Fitting a nanobody to a Bacillales transglycosylase

This site posed a problem of mixed chemistry. Its helices set charged side chains among nonpolar ones, while its strands and loops offered aliphatic and aromatic groups beside open backbone. A binder had to cover nonpolar surface and also supply partners for the polar groups it took away from water.

The target, a transglycosylase from Bacillales or possibly one domain of it, had this sequence: MINLVCNEGCGQEFILISYGTEIVKDDVERVGFSCPHCGKVYTAYYQNSVTKQLQEELAALQRKLRRGISAKQADSLDKRIRKTKRKLAAAMDDLRKEVEAG

The starting binder was a 125-residue nanobody: QVQLVESGGGLVQTGGSLRLSCAASGRTSSILTMGWFRQAPGKEREFVSSIGDLTGDPFYANSVKGRFTISRDNAKNTVYLQMNSLKAEDTAVYYCAATFDPLGFFLDDGEAHYWGQGTQVTVSS

Folding the sequences together gives this model.
Amino acid sequence: MINLVCNEGCGQEFILISYGTEIVKDDVERVGFSCPHCGKVYTAYYQNSVTKQLQEELAALQRKLRRGISAKQADSLDKRIRKTKRKLAAAMDDLRKEVEAG
Amino acid sequence: QVQLVESGGGLVQTGGSLRLSCAASGRTSSILTMGWFRQAPGKEREFVSSIGDLTGDPFYANSVKGRFTISRDNAKNTVYLQMNSLKAEDTAVYYCAATFDPLGFFLDDGEAHYWGQGTQVTVSS
């Protein structure tokens, strides 16, 4: 758990125990938390089915990398991880722009 | 396998400044969030600050907000902690931490996948 200050709202301290999710439309969720005193919402990121699938793929590749494989296999996984990370970053950025644009 | 190496610690007087660096090397491609924890003698390790490369926003523990600034150079896989207006209570070993989580901060130190060896910061009055 983390002690935070509601800098964009009431200025009071609060303890963050867990992140929450909120459906904002269709399959799009906002991951973040709220100040328990004033309700100010802090967004960590948005996610949808596409970004969740990429996160699962990235996690699977990371697990394979940790299994004590050869240097050549590790190099190949590293390239796939970088590619998947770029896809995830792009998908997350596109989603944030869509949700936050008017 | 990732190695995290902190530098920039030292002895400074109250009101002074230090800049910590944490360089990541090895298989760094999957790191998404980096940050700082600290541990004073006889105390539990506590969160100081974090920043994610996907979400962008920095986060700070209440005790350092307004005095410390975290930043990230993704091309160098390095995070920095600019520490200003240092107080005696900032005296601790500062640890760099990294995780695969895109959230941009840690709920506790159990979420870190990699740790540095630590760098000592001592603030004398």

Residues are numbered sequentially along each chain, without an antibody numbering scheme. Nothing was measured experimentally; all structures and binding effects were computational predictions. Each round altered the parent sequence, meaning the best design so far, and was compared with it.

Round 1 made the swap L54→M in the binder's CDR2, where leucine lay against the target's helical L88, A89 and M92. The variant was predicted to perform worse than the parent sequence. It could not be placed reliably on the target, so any preference for a branched side chain over flexible methionine remained a guess.

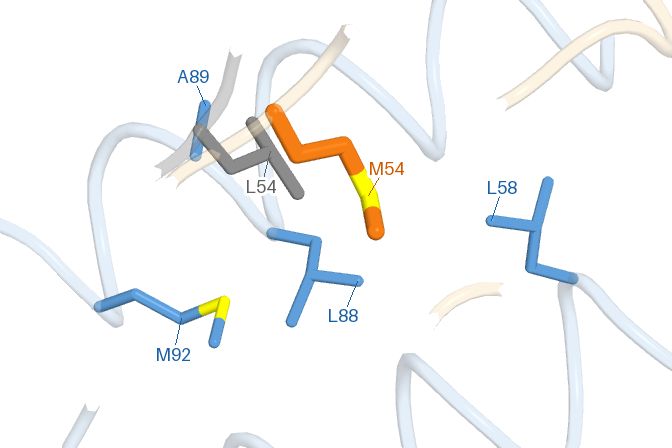
L54→M near target L88, A89 and M92, with the old side chain gray, the new one orange and target residues blue. In every panel, a dashed line is a polar contact in that particular model; only those that persist from model to model count as bonds in the text.

Round 2 tried D53→W in CDR2, replacing an aspartate that formed a salt bridge with target K85. Introducing tryptophan decreased predicted affinity. No dependable pose emerged, but trading a lysine's charge partner for a bulky neutral ring was a plausible cause.

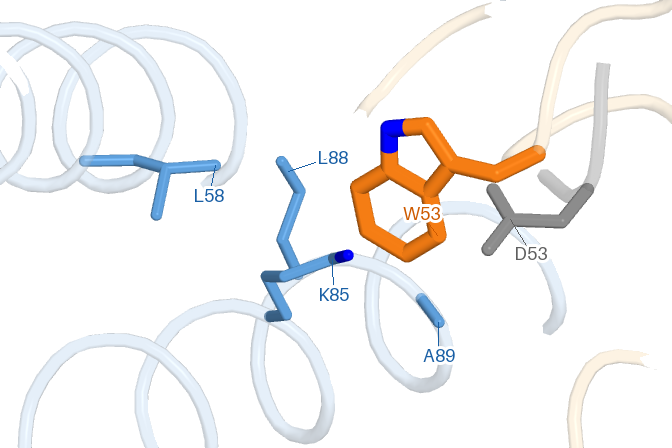
D53→W near target L58, K85, L88 and A89.

Round 3 tested S29→Y in CDR1. The serine hydrogen-bonded to target D78, touched I81 and bonded through its backbone to K85. With tyrosine, the modelled interaction was disfavoured. Its placement was uncertain; the ring may have been too large for this spot.

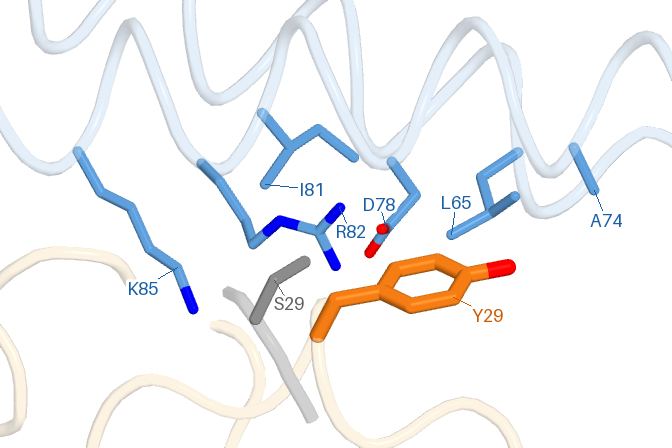
S29→Y near target D78, I81, R82 and K85.

Round 4 made L103→D in CDR3, where leucine rested against target Y19 and Y45. The predicted verdict was destabilizing for binding. Again the geometry was unresolved, though a carboxylate would probably give up its water poorly beside two aromatic rings.

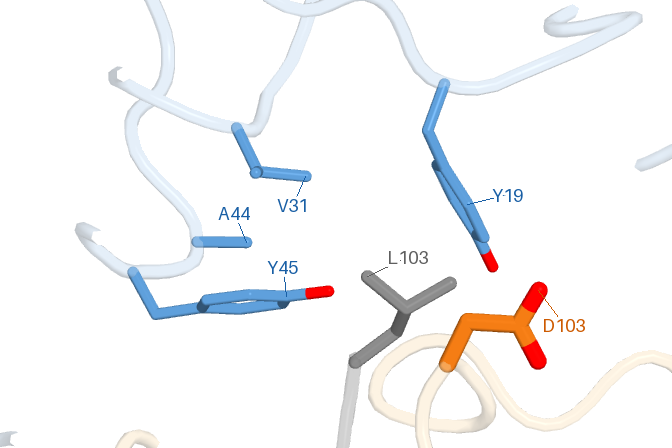
L103→D near target Y19, V31, A44 and Y45.

Round 5 tried P102→L in CDR3, where proline only grazed target Y45 and Q55. The swap was computed to help binding and entered the parent sequence. Leucine contacted both residues and M92, while binder L54 gained contact with target K85. Longer reach may have helped, as may freeing the backbone from proline's ring.

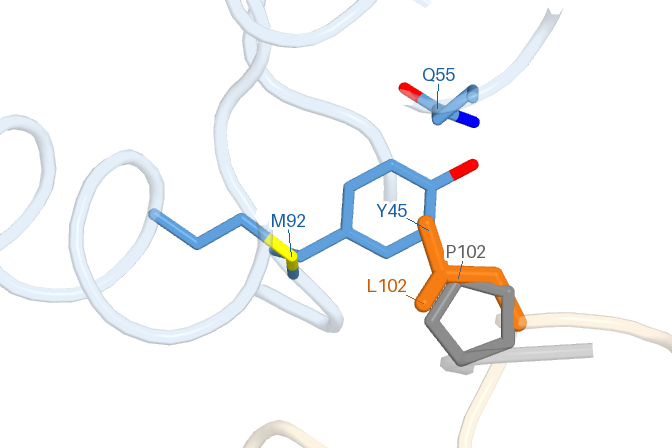
P102→L near target Y45, Q55 and M92.

Round 6 tested F105→L in CDR3, whose phenylalanine lay against target L16 and F33. The variant was predicted to perform on par with the parent sequence and was not kept. Leucine touched target I2 and Y19 instead, apparently exchanging one set of nonpolar contacts for another.

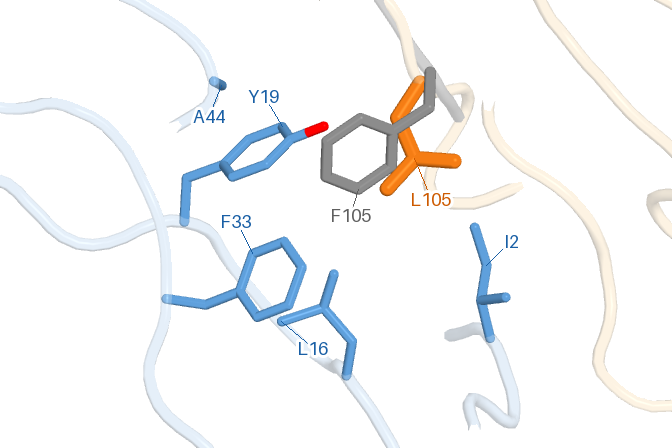
F105→L near target I2, L16, Y19 and F33.

Round 7 made D57→N in CDR2, at an aspartate with no lasting target contact. Introducing asparagine increased predicted affinity, and it was carried forward. It hydrogen-bonded to the backbone of target A44, although binder L103 lost contact with target Y45. An amide can donate a hydrogen bond where a carboxylate cannot, which may explain the gain.

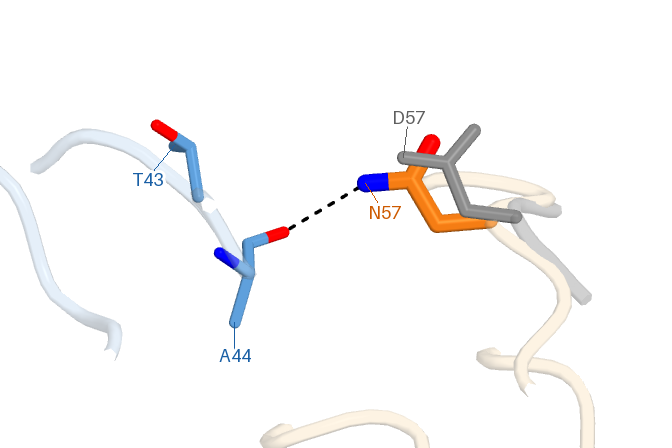
D57→N near target T43 and A44.

Round 8 tried S30→G in CDR1. Serine touched target Q62 and bonded to it through the backbone. The modelled interaction was essentially unaffected, and serine stayed. Glycine kept the backbone bond and binder F100 picked up contact with Q62, suggesting that the serine side chain was dispensable.

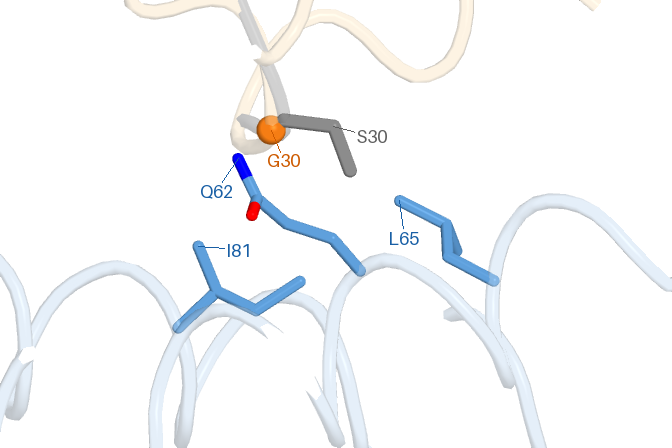
S30→G near target Q62, L65 and I81.

Round 9 combined F100→R, L102→I and G104→P in CDR3. Beforehand, F100 touched target R66, L102 touched Y45 and Q55, and G104 had no regular partner. The predicted verdict was stabilizing, and all three entered the parent sequence. R100 bonded through its backbone to target Q62 and lay against R66 despite their like charges. I102 contacted target Y45, Q55 and M92, and P104 contacted A44 and Y45. The binder's framework N62 lost hydrogen bonds to target N3 and E13. Added contact or a stiffer loop may have helped, but no single swap could be credited.

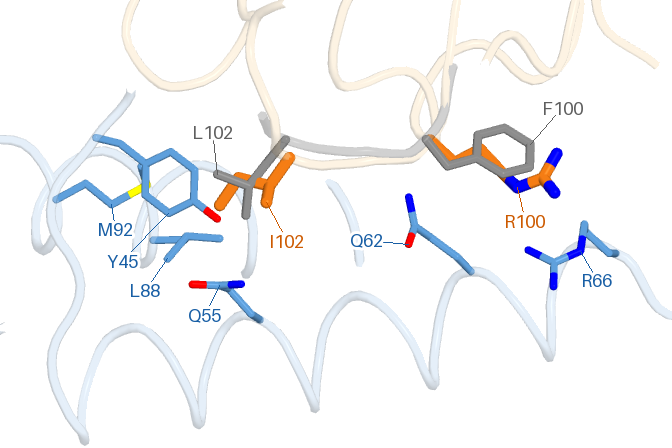
L102→I and F100→R near target Y45, Q55, Q62, R66 and M92.

Round 10 tested R27→I in CDR1, where arginine touched target L65 and A74 and formed salt bridges with D75 and D78. In the prediction this neither helped nor hurt binding, so arginine remained. Isoleucine kept only L65; binder F105 gained contact with target I2, and binder S29 lost some with D78. The salt bridges perhaps earned little because water competes well for surface charges.

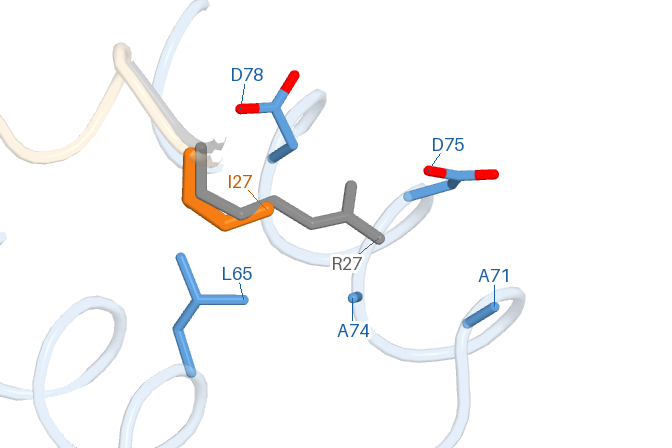
R27→I near target L65, A74, D75 and D78.

Round 11 made L107→K in CDR3. Leucine lay along target L16, I17, S18 and Y19, with a backbone-to-backbone hydrogen bond to M1. The variant was predicted to perform worse than the parent sequence. Lysine kept the M1 bond but none of the other contacts, and binder N62 regaining target N3 did not compensate. This patch seemed to need a nonpolar cover.

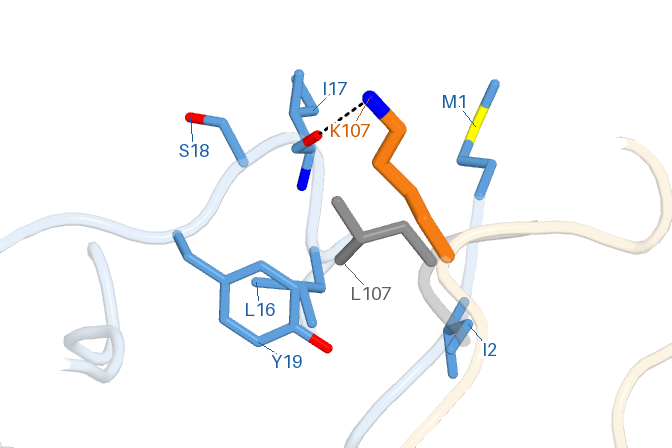
L107→K near target M1, L16, I17, S18 and Y19.

Round 12 tried F106→N in CDR3, whose ring only brushed target I2. Introducing asparagine decreased predicted affinity. It found no steady partner, and binder P104, F105 and L107 lost contact with target A44, F33 and I17, respectively. The phenylalanine may therefore have held the loop in shape for its neighbours.

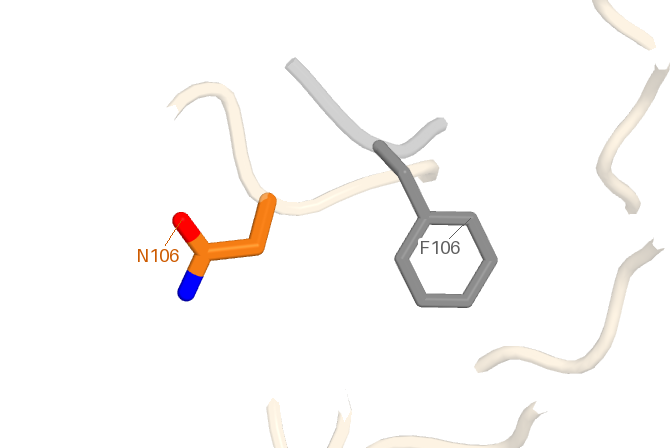
F106→N, with no target residue close enough to be drawn.

Round 13 tested R100→N in CDR3, where arginine lay against target R66 and bonded through its backbone to Q62. With asparagine, the modelled interaction was disfavoured. The backbone bond survived, but the R66 contact vanished along with the like-charge pairing. Phenylalanine and arginine had both reached R66, so a large side chain seemed to matter more than avoiding repulsion.

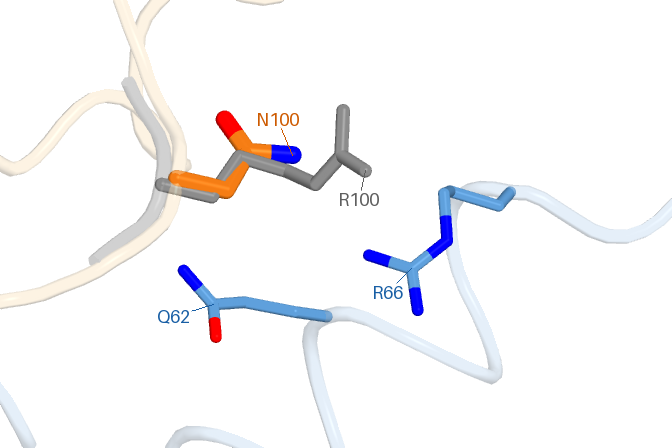
R100→N near target Q62 and R66.

Round 14 made L32→Y in CDR1, where leucine sat against target L58 and K85. The predicted verdict was destabilizing. Tyrosine kept both contacts and hydrogen-bonded to target Q62, while binder T28 gained a bond to target R82. Binder S29 and S30 formed new bonds to Q62, but the backbone bonds from S30 and R100 were lost. The larger ring may have disturbed a better arrangement around that glutamine.

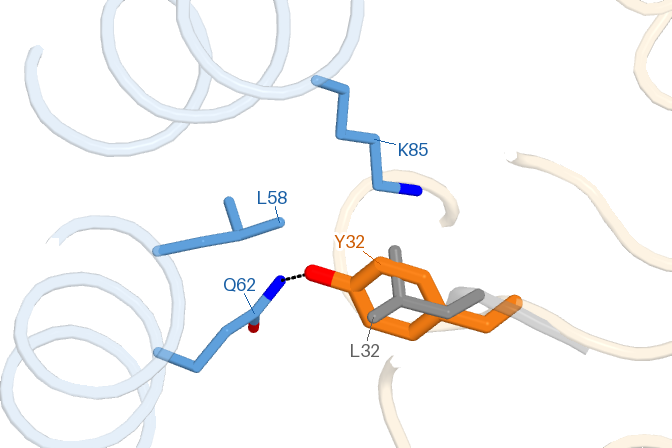
L32→Y near target L58, Q62 and K85.

Round 15 tried F105→P in CDR3, where phenylalanine now contacted target L16, F33 and A44. The swap was computed to hurt binding. Proline touched only target Y19, and binder P104 lost target A44. Since leucine had been tolerated, proline's short reach or constrained backbone was a likelier cause than lost aromaticity.

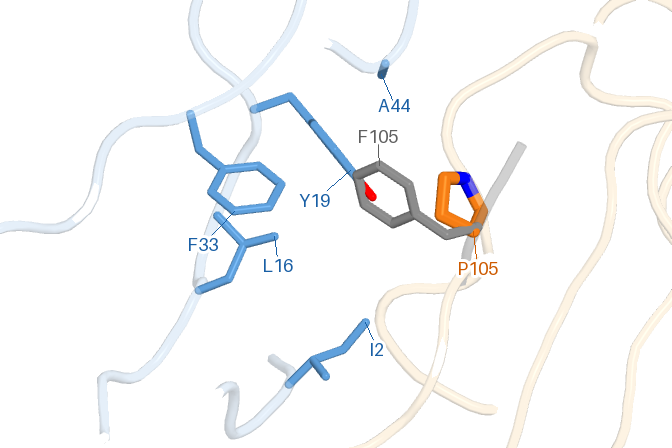
F105→P near target L16, Y19, F33 and A44.

Round 16 tested I102→N in CDR3, where isoleucine touched target Y45, Q55 and M92. The variant was predicted to perform better and became the parent sequence. Those contacts gave way to a hydrogen bond from the N102 backbone to Y45, and binder N62 bonded to the backbone of target V5. Both leucine and asparagine had thus improved on their predecessors, hinting that backbone placement mattered more here than nonpolar bulk.

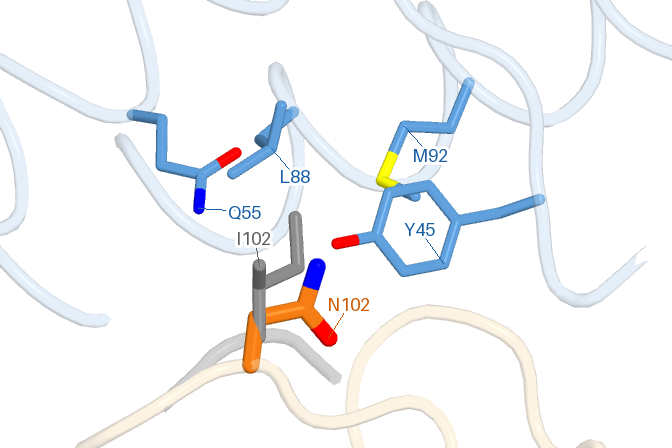
I102→N near target Y45, Q55, L88 and M92.

Round 17 applied S29→Y to this newer parent sequence, whose CDR1 serine hydrogen-bonded to target D78, touched D78 and I81, and bonded through its backbone to K85. Introducing tyrosine decreased predicted affinity. It kept the K85 bond and lay against D78 and R82, but lost the D78 hydrogen bond and the I81 contact. A compact hydroxyl group apparently fitted better.

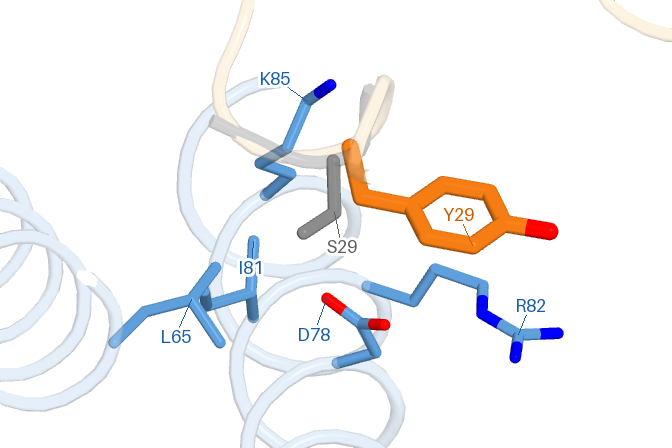
S29→Y near target D78, I81, R82 and K85.

Round 18 made L32→G in CDR1, removing the side chain that contacted target L58 and K85. The modelled interaction was strongly disfavoured. Glycine made no lasting contact, and binder R27, S30 and F59 lost interactions with target L65, Q62 and L4, respectively. New hydrogen bonds from binder T28 and N62 to target R82 and E13 did not make up for this. With tyrosine also unfavourable, leucine looked like a size-matched anchor.

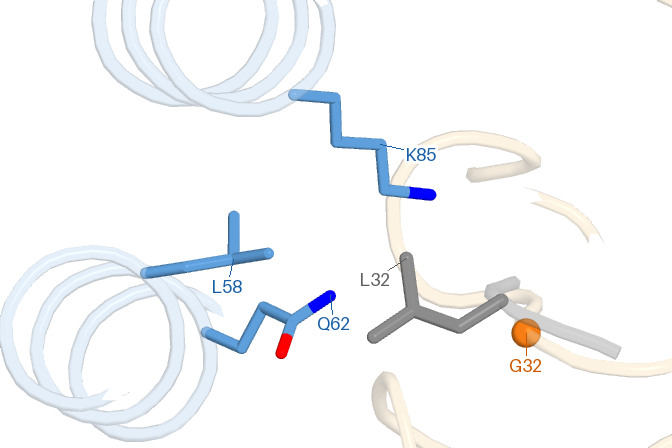
L32→G near target L58, Q62 and K85.

The best design came from round 16 and carried D57→N, F100→R, P102→N and G104→P. It was predicted to bind far better than the starting nanobody, with a confidently modelled interface.

Its sequence was: QVQLVESGGGLVQTGGSLRLSCAASGRTSSILTMGWFRQAPGKEREFVSSIGDLTGNPFYANSVKGRFTISRDNAKNTVYLQMNSLKAEDTAVYYCAATRDNLPFFLDDGEAHYWGQGTQVTVSS

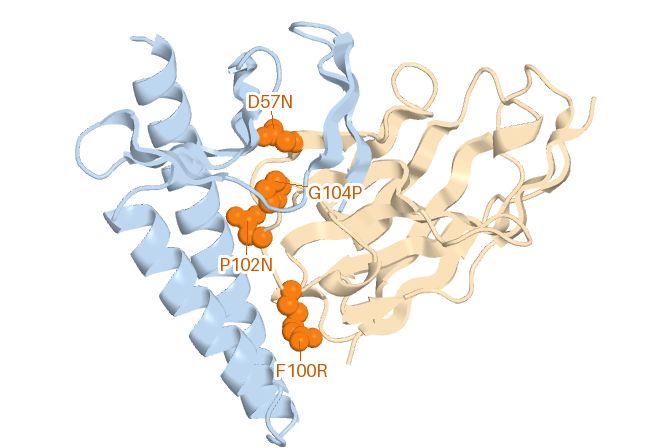
The whole final complex, with the target pale blue, the binder pale orange and side chains that differ from the start as orange spheres.

Along the target's helices, the predictions favoured binder L32 against L58 and K85, binder L54 against L88 and M92, an acid at binder 53 for K85, a small hydrogen-bonding residue at binder 29 for D78, and a long side chain at binder 100 for R66. Binder positions 27 and 30 each tolerated a substitution.

Across the strands and loops, they favoured nonpolar side chains at binder 103, 105 and 107, around target L16, Y19 and F33, with F106 probably supporting them. Polar residues suited places where a backbone hydrogen bond formed, as with binder N57 to target A44 and binder N102 to target Y45. Binder P104 fitted against A44 and Y45 but was never tested alone.

The predictions argued against charges at binder 103 or 107, large rings at 29, 32 or 53, methionine at 54, proline at 105, asparagine at 100 or 106, and above all removing the side chain at 32.